# Binder mutations against a CarD-like domain: worked questions

One arginine draws much of the attention at this site: a glutamate, a leucine and a tyrosine of the starting binder all meet it. It belongs to the target, a CarD-like/TRCF RNAP-interacting domain-containing protein from an Actinomycetales bacterium. Structures and outcomes alike are computed, not measured: each change in binding reflects how a structure prediction model rates that variant's interface.

Target sequence: MELFQGQVVAHPHHGPARVTGFTERKIKGEVMRYARLEVKGTGMVVGIPVDRAEEIGVRALLDGEETNRLFAILVDESGPEEKGWSRRIKAEIQLLRSGDMFKIAGMVRDLTRRQEERGLSLAEKDLLRDASQPLVNEVALCLEVTPEEAQKIVDAAIIERDLPETVVVEQVAKAV

Starting binder sequence: MREEIYEKLLDKLIEIAEELDKEGKIDISNFSYYYETDLTKNGKLIYRVHIAVKDKNGKPVKIILEAEVEEQ

Backbone model:
């Protein structure tokens, strides 16, 4: 993966961290490039070899703009619903498997509102649970809150269109 | 000052780890590191550097170097 100055990442053992710089270190006569990470909350400095970032399990965490986009999706109108039950479940499974947090957010939004309006089948309840877990975890990491608080924040956005103070969602005037 | 102490400790720790690598005891390739601050019972600062490596058989090993600093 590519790492850059100022990027926010999630370290599998240390949690959310910011890339604050790069250094070169000579190891057995070879120059190795290291990323300097500052762990959020503690300020602990962690150095990882750039070439092994993915192997270590480091992943990009949503930045402020991407977090705003995530919440824009959660407050937006529900998407069109596939009428065939079998096709709908299959499409929702594919969305979850995609690993795309923005697509997962849309799925969670739509399933949550469907549950509120008419209830969910057992299969749909299982999908909502499975899709909610990565979304809530991402929100918890991005906003630095507990998973329980993150769940409440997500539910408030979906049901009440209520946004946390740190999130800005811009309404774009449509050109005619 | 604080960063400078950590960097000096890390440099020395790398030197030690390279010697152990030459002896076939560890593999220093692609190691990770982190900095830690601690306090003694008497409130003195400890600057500690950890590196994570593997031994000859691929088993995880941590090597730690620390410096205790008098605060006056």
């Amino acid at each position: 993966m590519e790492l850059f100055q100022g990027q926010v990442v999630a370290h599998p053992h240390h949690g959310p961290a910011r890339v604050t710089g790069f250094t070169e270190r000579k190891i057995k006569g070879e120059v190795m490039r290291y990323a300097r990470l500052e762990v959020k909350g503690t300020g602990m400095v962690v150095g990882i070899p750039v070439d092994r970032a993915e192997e270590i399990g480091v992943r990009a965490l949503l930045d402020g703009e991407e977090t705003n986009r995530l919440f824009a999706i959660l407050v937006d109108e529900s998407g069109p619903e596939e009428k065939g039950w079998s096709r709908r479940i299959k499409a929702e499974i594919q969305l979850l498997r995609s690993g795309d947090m923005f697509k997962i957010a849309g799925m969670v939004r739509d399933l949550t509102r469907r549950q509120e309006e008419r209830g969910l089948s057992l299969a749909e309840k299982d999908l909502l649970r499975d899709a909610s877990q990565p979304l809530v975890n991402e929100v918890a990491l991005c906003l630095e809150v507990t998973p329980e608080e993150a769940q409440k924040i997500v539910d408030a956005a979906i049901i009440e269109r209520d946004l946390p103070e740190t999130v800005v969602v811009e309404q774009v005037a449509k050109a005619v | 000052m604080r960063e400078e102490i950590y960097e000096k400790l890390l440099d020395k720790l790398i030197e030690i780890a390279e010697e152990l690598d030459k002896e076939g005891k560890i593999d220093i390739s692609n190691f990770s590191y982190y900095y830690e601050t601690d306090l003694t019972k008497n409130g003195k600062l400890i600057y500690r550097v950890h590196i994570a490596v593997k031994d000859k058989n691929g088993k995880p090993v941590k090597i730690i170097l620390e410096a205790e600093v008098e605060e006056q």

The arginine is the target's Arg25. Around it lie more positive charges (Lys28, Arg36, Arg52), along with Ile27, Tyr34 and a strand running from Met44 to Pro49. The binder, a 72-residue minibinder, meets this surface with helix 1, the loop after it and strand 1. Glu3, Glu7 and Asp21 of the helix form salt bridges with the target's Arg36, Arg25 and Lys28, while Tyr33 and Tyr35 of the strand pair through their backbones with the target's Gly47 and Val45.

Each trial starts from the reference, the best design so far. A variant that comes out ahead becomes the new reference; any other is dropped. Try to answer each question before reading on.

1. What happens when helix 1 of the binder takes histidine in place of Glu3 and serine in place of Leu10? The pair comes out far behind the reference in the prediction and is dropped. In the reference, Glu3 forms a salt bridge with the target's Arg36, and Leu10 packs against the target's Arg25. With both mutations the model no longer places the binder reliably, so no new contacts can be read. Losing a negative charge and a greasy side chain may both hurt, but this trial cannot separate them.

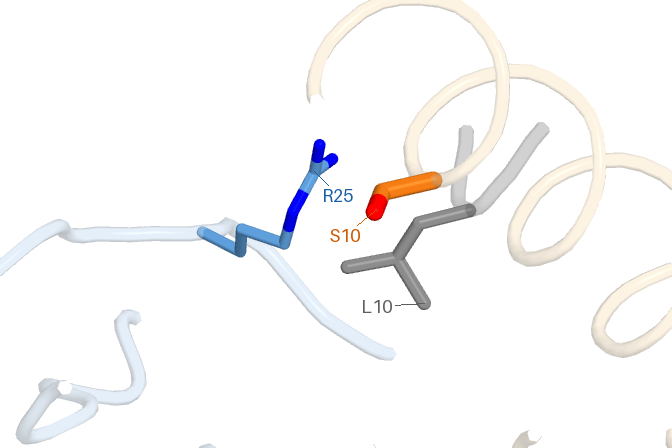
Serine in place of the binder's Leu10, near the target's Arg25, with the old side chain in gray, the new one in orange and the target in blue. Only one of the repeated predictions is pictured each time, with dashes for its possible hydrogen bonds; a bond that most other predictions lack is treated as absent in the text.

2. In the loop before strand 1, can the binder accept tyrosine in place of Phe31? The mutation is predicted to be harmful, and the reference stands. Phe31 packs on the target's Ile27 and Tyr34, and its backbone hydrogen-bonds to that Tyr34; Tyr31 keeps all of this. The losses are elsewhere: Ile14 no longer packs on the target's Ile27, and Tyr33 drops its hydrogen bond to the target's Arg25. The added hydroxyl may suit this greasy spot poorly, though the contacts at position 31 do not show why.

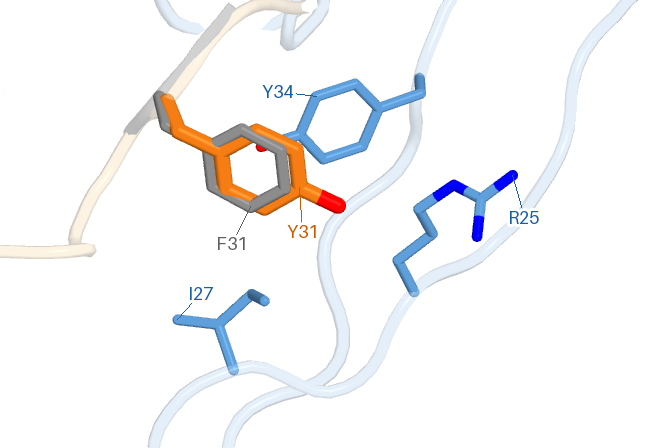
Tyrosine in place of the binder's Phe31, with the target's Arg25, Ile27 and Tyr34.

3. Back in helix 1, what does lysine in place of Leu10 do on its own? It falls far behind in the prediction, so the reference is unchanged. Leu10 packs on the target's Arg25; with Lys10 the binder has no dependable predicted placement. A likely reason is that lysine brings a positive charge towards an arginine.

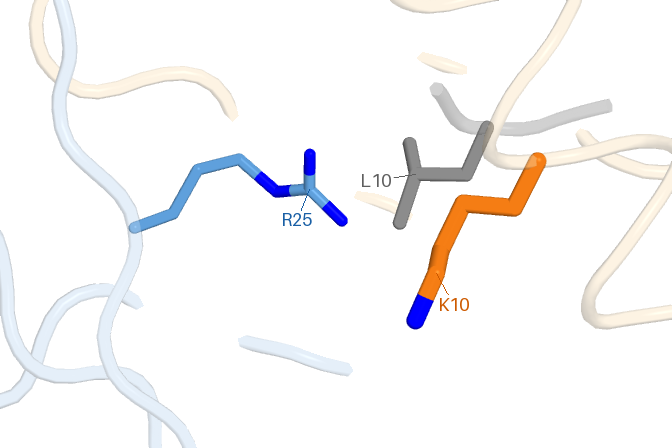
Lysine in place of the binder's Leu10, near the target's Arg25.

4. How does strand 1 fare with histidine in place of Tyr33? This mutation is predicted to be very harmful and is not kept. Tyr33 hydrogen-bonds to the target's Arg25, packs on Arg25, Tyr34 and Gly47, and pairs with Gly47 through its backbone. With His33 the model gives no pose worth reading. Histidine is aromatic, but it is smaller and has no hydroxyl, which may be what the position misses.

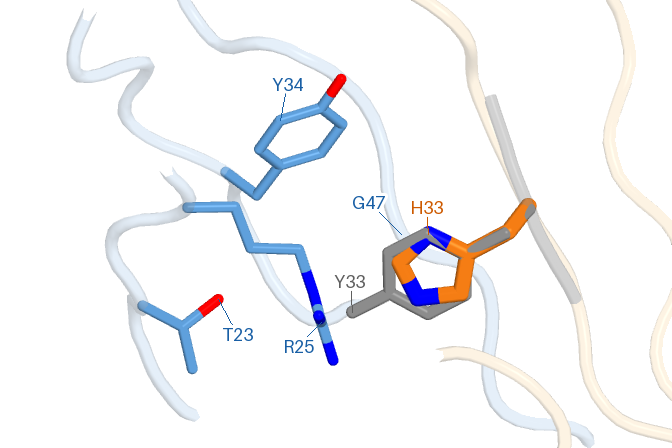
Histidine in place of the binder's Tyr33, with the target's Thr23, Arg25, Tyr34 and Gly47.

5. One residue along the strand, what follows from isoleucine in place of the binder's Tyr34? The variant comes out ahead in the prediction and becomes the new reference. Ile34 still packs on the target's Met44 and Val46, as the tyrosine did. Around the target's Arg25 the partners change: Tyr33 gives up its hydrogen bond and packing, while Asp11 gains a salt bridge and Tyr35 a hydrogen bond. Glu36 also packs on Met44. A purely nonpolar side chain plausibly suits these two nonpolar neighbors better.

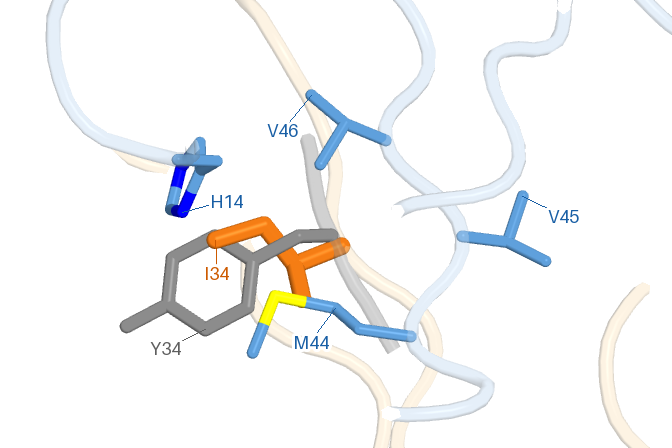
Isoleucine in place of the binder's Tyr34, with the target's His14, Met44, Val45 and Val46.

6. Does the loop gain or lose from glycine in place of Asn30? It gains: the mutation is predicted to be helpful, and Gly30 joins the reference. Asn30 packs on the target's Arg52, whereas Gly30 makes a backbone hydrogen bond to that same arginine. Perhaps removing the side chain lets the backbone come close enough to bond.

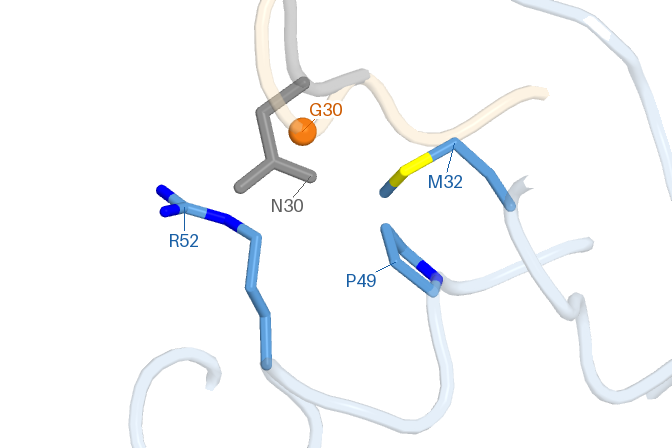
Glycine in place of the binder's Asn30, with the target's Met32, Pro49 and Arg52.

7. Could arginine in place of Tyr33 serve strand 1? The prediction puts it far behind, and the reference holds. There, Tyr33 packs on the target's Tyr34 and Gly47 and pairs with Gly47 through its backbone. With Arg33 the predicted placement is too uncertain to read. One more positive charge beside a target surface already rich in them is a probable cause.

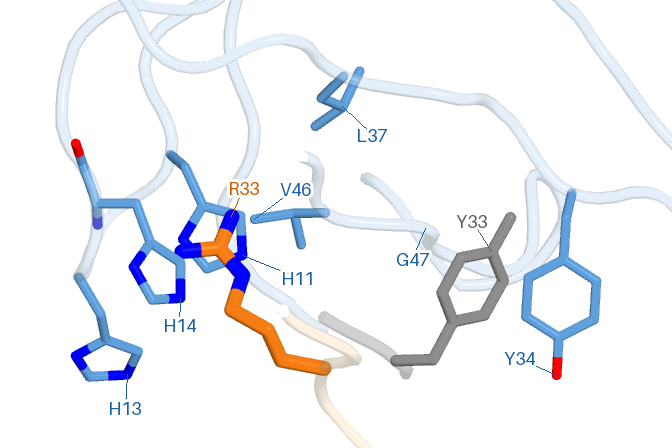
Arginine in place of the binder's Tyr33, laid onto the earlier design's pose, with target residues including His14, Tyr34, Val46 and Gly47.

8. If isoleucine works at position 34 of the binder, does a much larger side chain, tryptophan in place of Ile34, work too? It is predicted to be harmless, level with the reference, which keeps its isoleucine. Trp34 packs on the target's Met44 and Val46 and adds His14. Meanwhile Tyr33 regains its hydrogen bond to the target's Arg25, and Asp11 loses its salt bridge there. The extra contact appears to bring no net benefit.

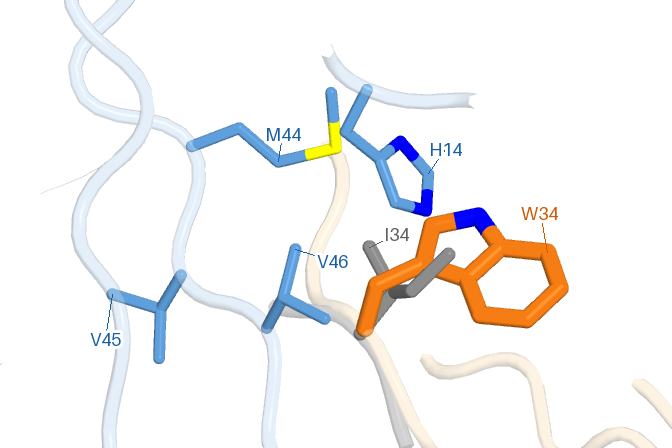
Tryptophan in place of the binder's Ile34, with the target's His14, Met44, Val45 and Val46.

9. What if the loop and the start of strand 1 both grow, with isoleucine in place of Gly30 and leucine in place of Ser32? Together they come out far behind in the prediction, and neither is kept. Gly30's backbone hydrogen bond to the target's Arg52 gives way to packing by Ile30. Ser32 only grazes the target's Gly47, Ile48, Pro49 and Ile56, while Leu32 packs on Ile48. Added packing does not explain so large a drop; too much bulk is a possible cause, but the trial cannot say at which position.

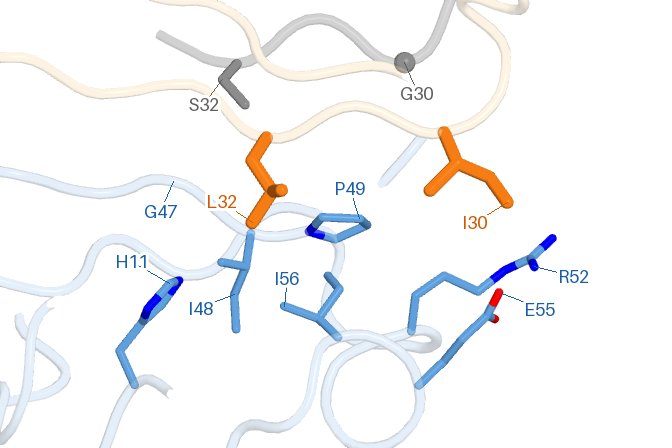
Isoleucine in place of the binder's Gly30 and leucine in place of its Ser32, with target residues including Ile48, Pro49, Arg52 and Ile56.

10. Does lysine in place of Pro60, in strand 3 of the binder, matter? It is predicted to be harmless, and the reference stays. Neither side chain has a lasting contact with the target, which fits the lack of effect.

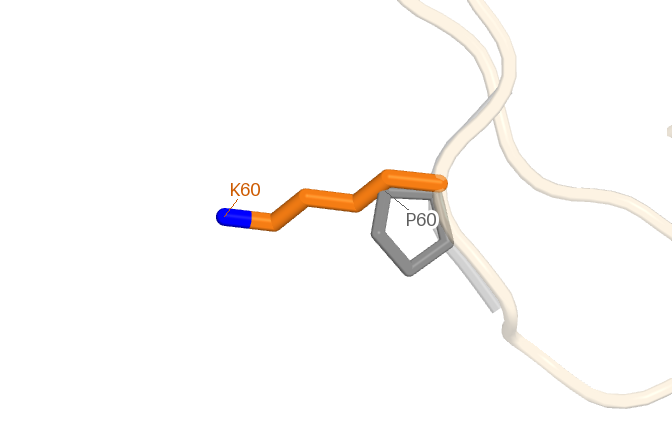
Lysine in place of the binder's Pro60, with no target residue close enough to be drawn.

11. At position 31, where tyrosine was tried earlier, what does valine in place of Phe31 do? It draws level with the reference in the prediction and is not carried forward. Val31 keeps the backbone hydrogen bond to the target's Tyr34 but loses the packing on Ile27 and Tyr34. The position seems to tolerate a smaller side chain as long as it is nonpolar.

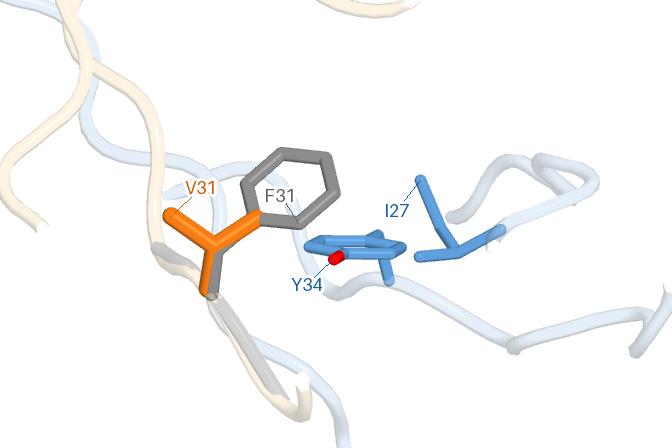
Valine in place of the binder's Phe31, with the target's Ile27 and Tyr34.

12. Near the end of helix 1, is isoleucine in place of Glu18 costly? No, it is predicted to be harmless, and the reference keeps its glutamate. The side chain of Glu18 hydrogen-bonds to the backbone of the target's Lys28; Ile18 has no steady contact. That bond therefore seems to count for little in the prediction.

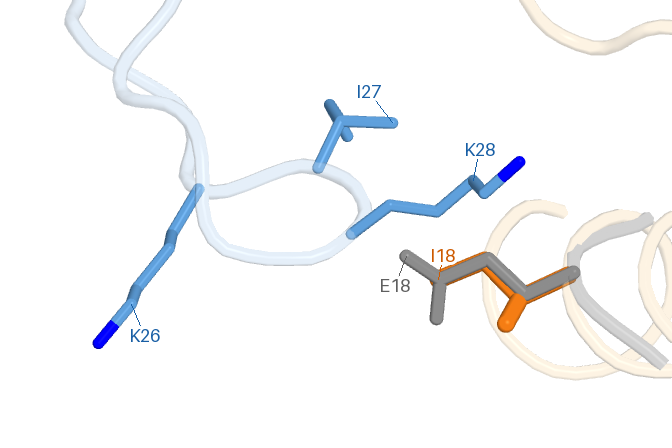
Isoleucine in place of the binder's Glu18, with the target's Lys26, Ile27 and Lys28.

13. What do methionine in place of Phe31 and threonine in place of Ser32 do together? The pair comes out ahead in the prediction, and both enter the reference. Met31 keeps the backbone hydrogen bond to the target's Tyr34 and packs on that residue, though no longer on Ile27. Thr32 packs on the target's Ile48, which Ser32 only grazed. Tyr33 recovers its hydrogen bond to the target's Arg25 as Asp11 loses its salt bridge. Threonine's extra methyl group may help, but no trial separates the two mutations.

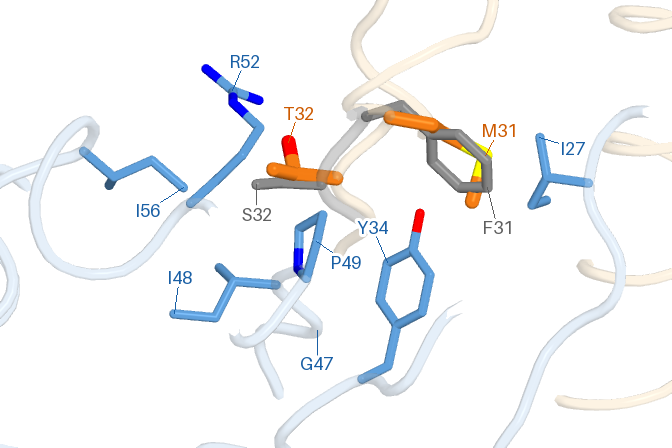
Methionine in place of the binder's Phe31 and threonine in place of its Ser32, with target residues including Ile27, Tyr34, Ile48 and Pro49.

14. With so many positive charges on the target, would aspartate in place of Met31 find a partner? The mutation is predicted to be very harmful, and Met31 remains. Met31 packs on the target's Tyr34 and bonds to it through its backbone; with Asp31 the model offers no trustworthy placement. A short, charged side chain probably cannot replace nonpolar contact here.

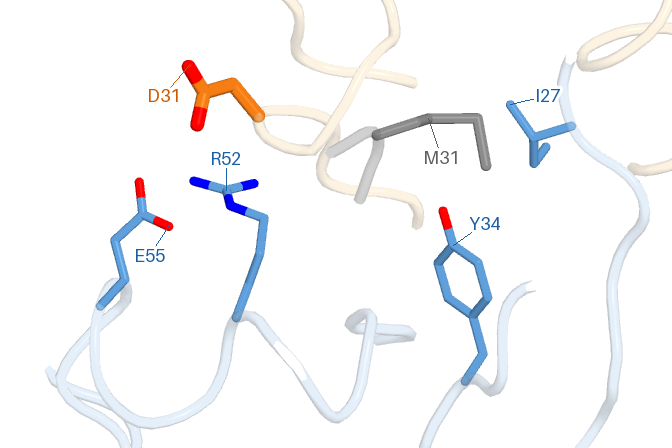
Aspartate in place of the binder's Met31, laid onto the earlier design's pose, with the target's Ile27, Tyr34, Arg52 and Glu55.

15. Does Glu18 tolerate a small polar replacement, serine in place of Glu18? The prediction calls it harmless, level with the reference, which is unchanged. The side-chain hydrogen bond to the backbone of the target's Lys28 is lost again, and Ser18 has no steady contact. Asp27 of the binder gains a salt bridge with Lys28, which may offset the loss.

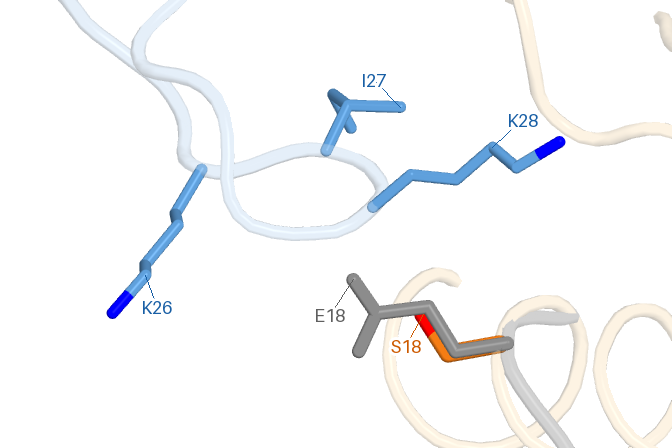
Serine in place of the binder's Glu18, with the target's Lys26, Ile27 and Lys28.

16. Finally, can a flexible nonpolar side chain, methionine in place of Tyr33, hold the middle of strand 1? It comes out far behind in the prediction, and Tyr33 stays. Met33 still packs on the target's Arg25, Tyr34 and Gly47 and keeps the backbone pairing with Gly47, but the hydrogen bond to Arg25 is gone. Contacts also disappear elsewhere: Glu3 with the target's Arg36, Ile14 with Ile27, and Gly30 with Arg52. Like histidine and arginine, methionine lacks tyrosine's hydroxyl-bearing ring, a plausible common thread.

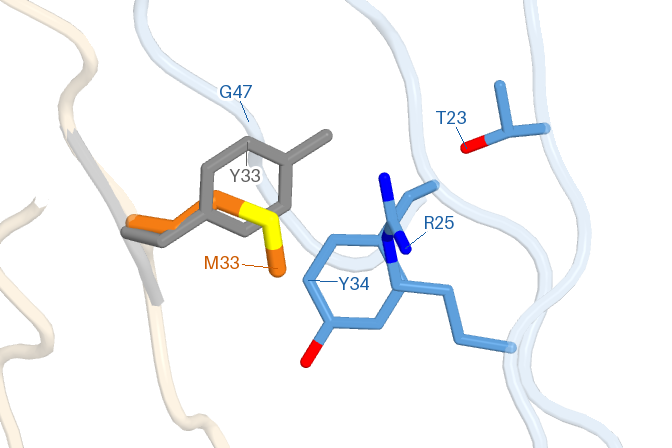
Methionine in place of the binder's Tyr33, with the target's Thr23, Arg25, Tyr34 and Gly47.

The best design overall is thus the reference left standing after trial 13. It differs from the start by Gly30, Met31, Thr32 and Ile34, and is predicted to bind far better.

Final binder sequence: MREEIYEKLLDKLIEIAEELDKEGKIDISGMTYIYETDLTKNGKLIYRVHIAVKDKNGKPVKIILEAEVEEQ

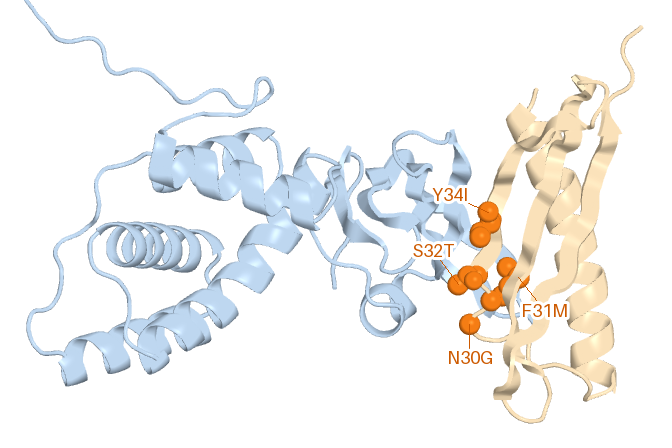
The whole final complex, with the target in pale blue, the binder in pale orange and the side chains that differ from the start as orange spheres.

What does this target want from a binder? The predictions favor tyrosine at position 33, where it meets the target's Arg25, Tyr34 and Gly47; histidine, arginine and methionine all fall far behind. They favor a nonpolar residue at position 10 against Arg25, since lysine alone is very harmful and serine fails alongside a second mutation. Position 34, facing the target's Met44 and Val46, does better with isoleucine than with tyrosine, and tryptophan does equally well.

Position 31, beside the target's Tyr34, calls for a nonpolar side chain: phenylalanine and valine are level, methionine is in the best design, tyrosine is worse and aspartate far worse. Glycine suits position 30, next to the target's Arg52. Threonine at position 32 comes with a gain shared with Met31, while leucine there and isoleucine at 30 fail only as a pair, so the blame stays open.

Acidic residues at positions 3, 7 and 21 match the target's Arg36, Arg25 and Lys28, but 7 and 21 are never varied and 3 only together with 10, so their worth is inferred from charge. Position 18 is free to change, as is position 60, away from the interface. The things to avoid are extra positive charge facing Arg25, polar or charged side chains at position 31, and the assumption that more packing always means better predicted binding.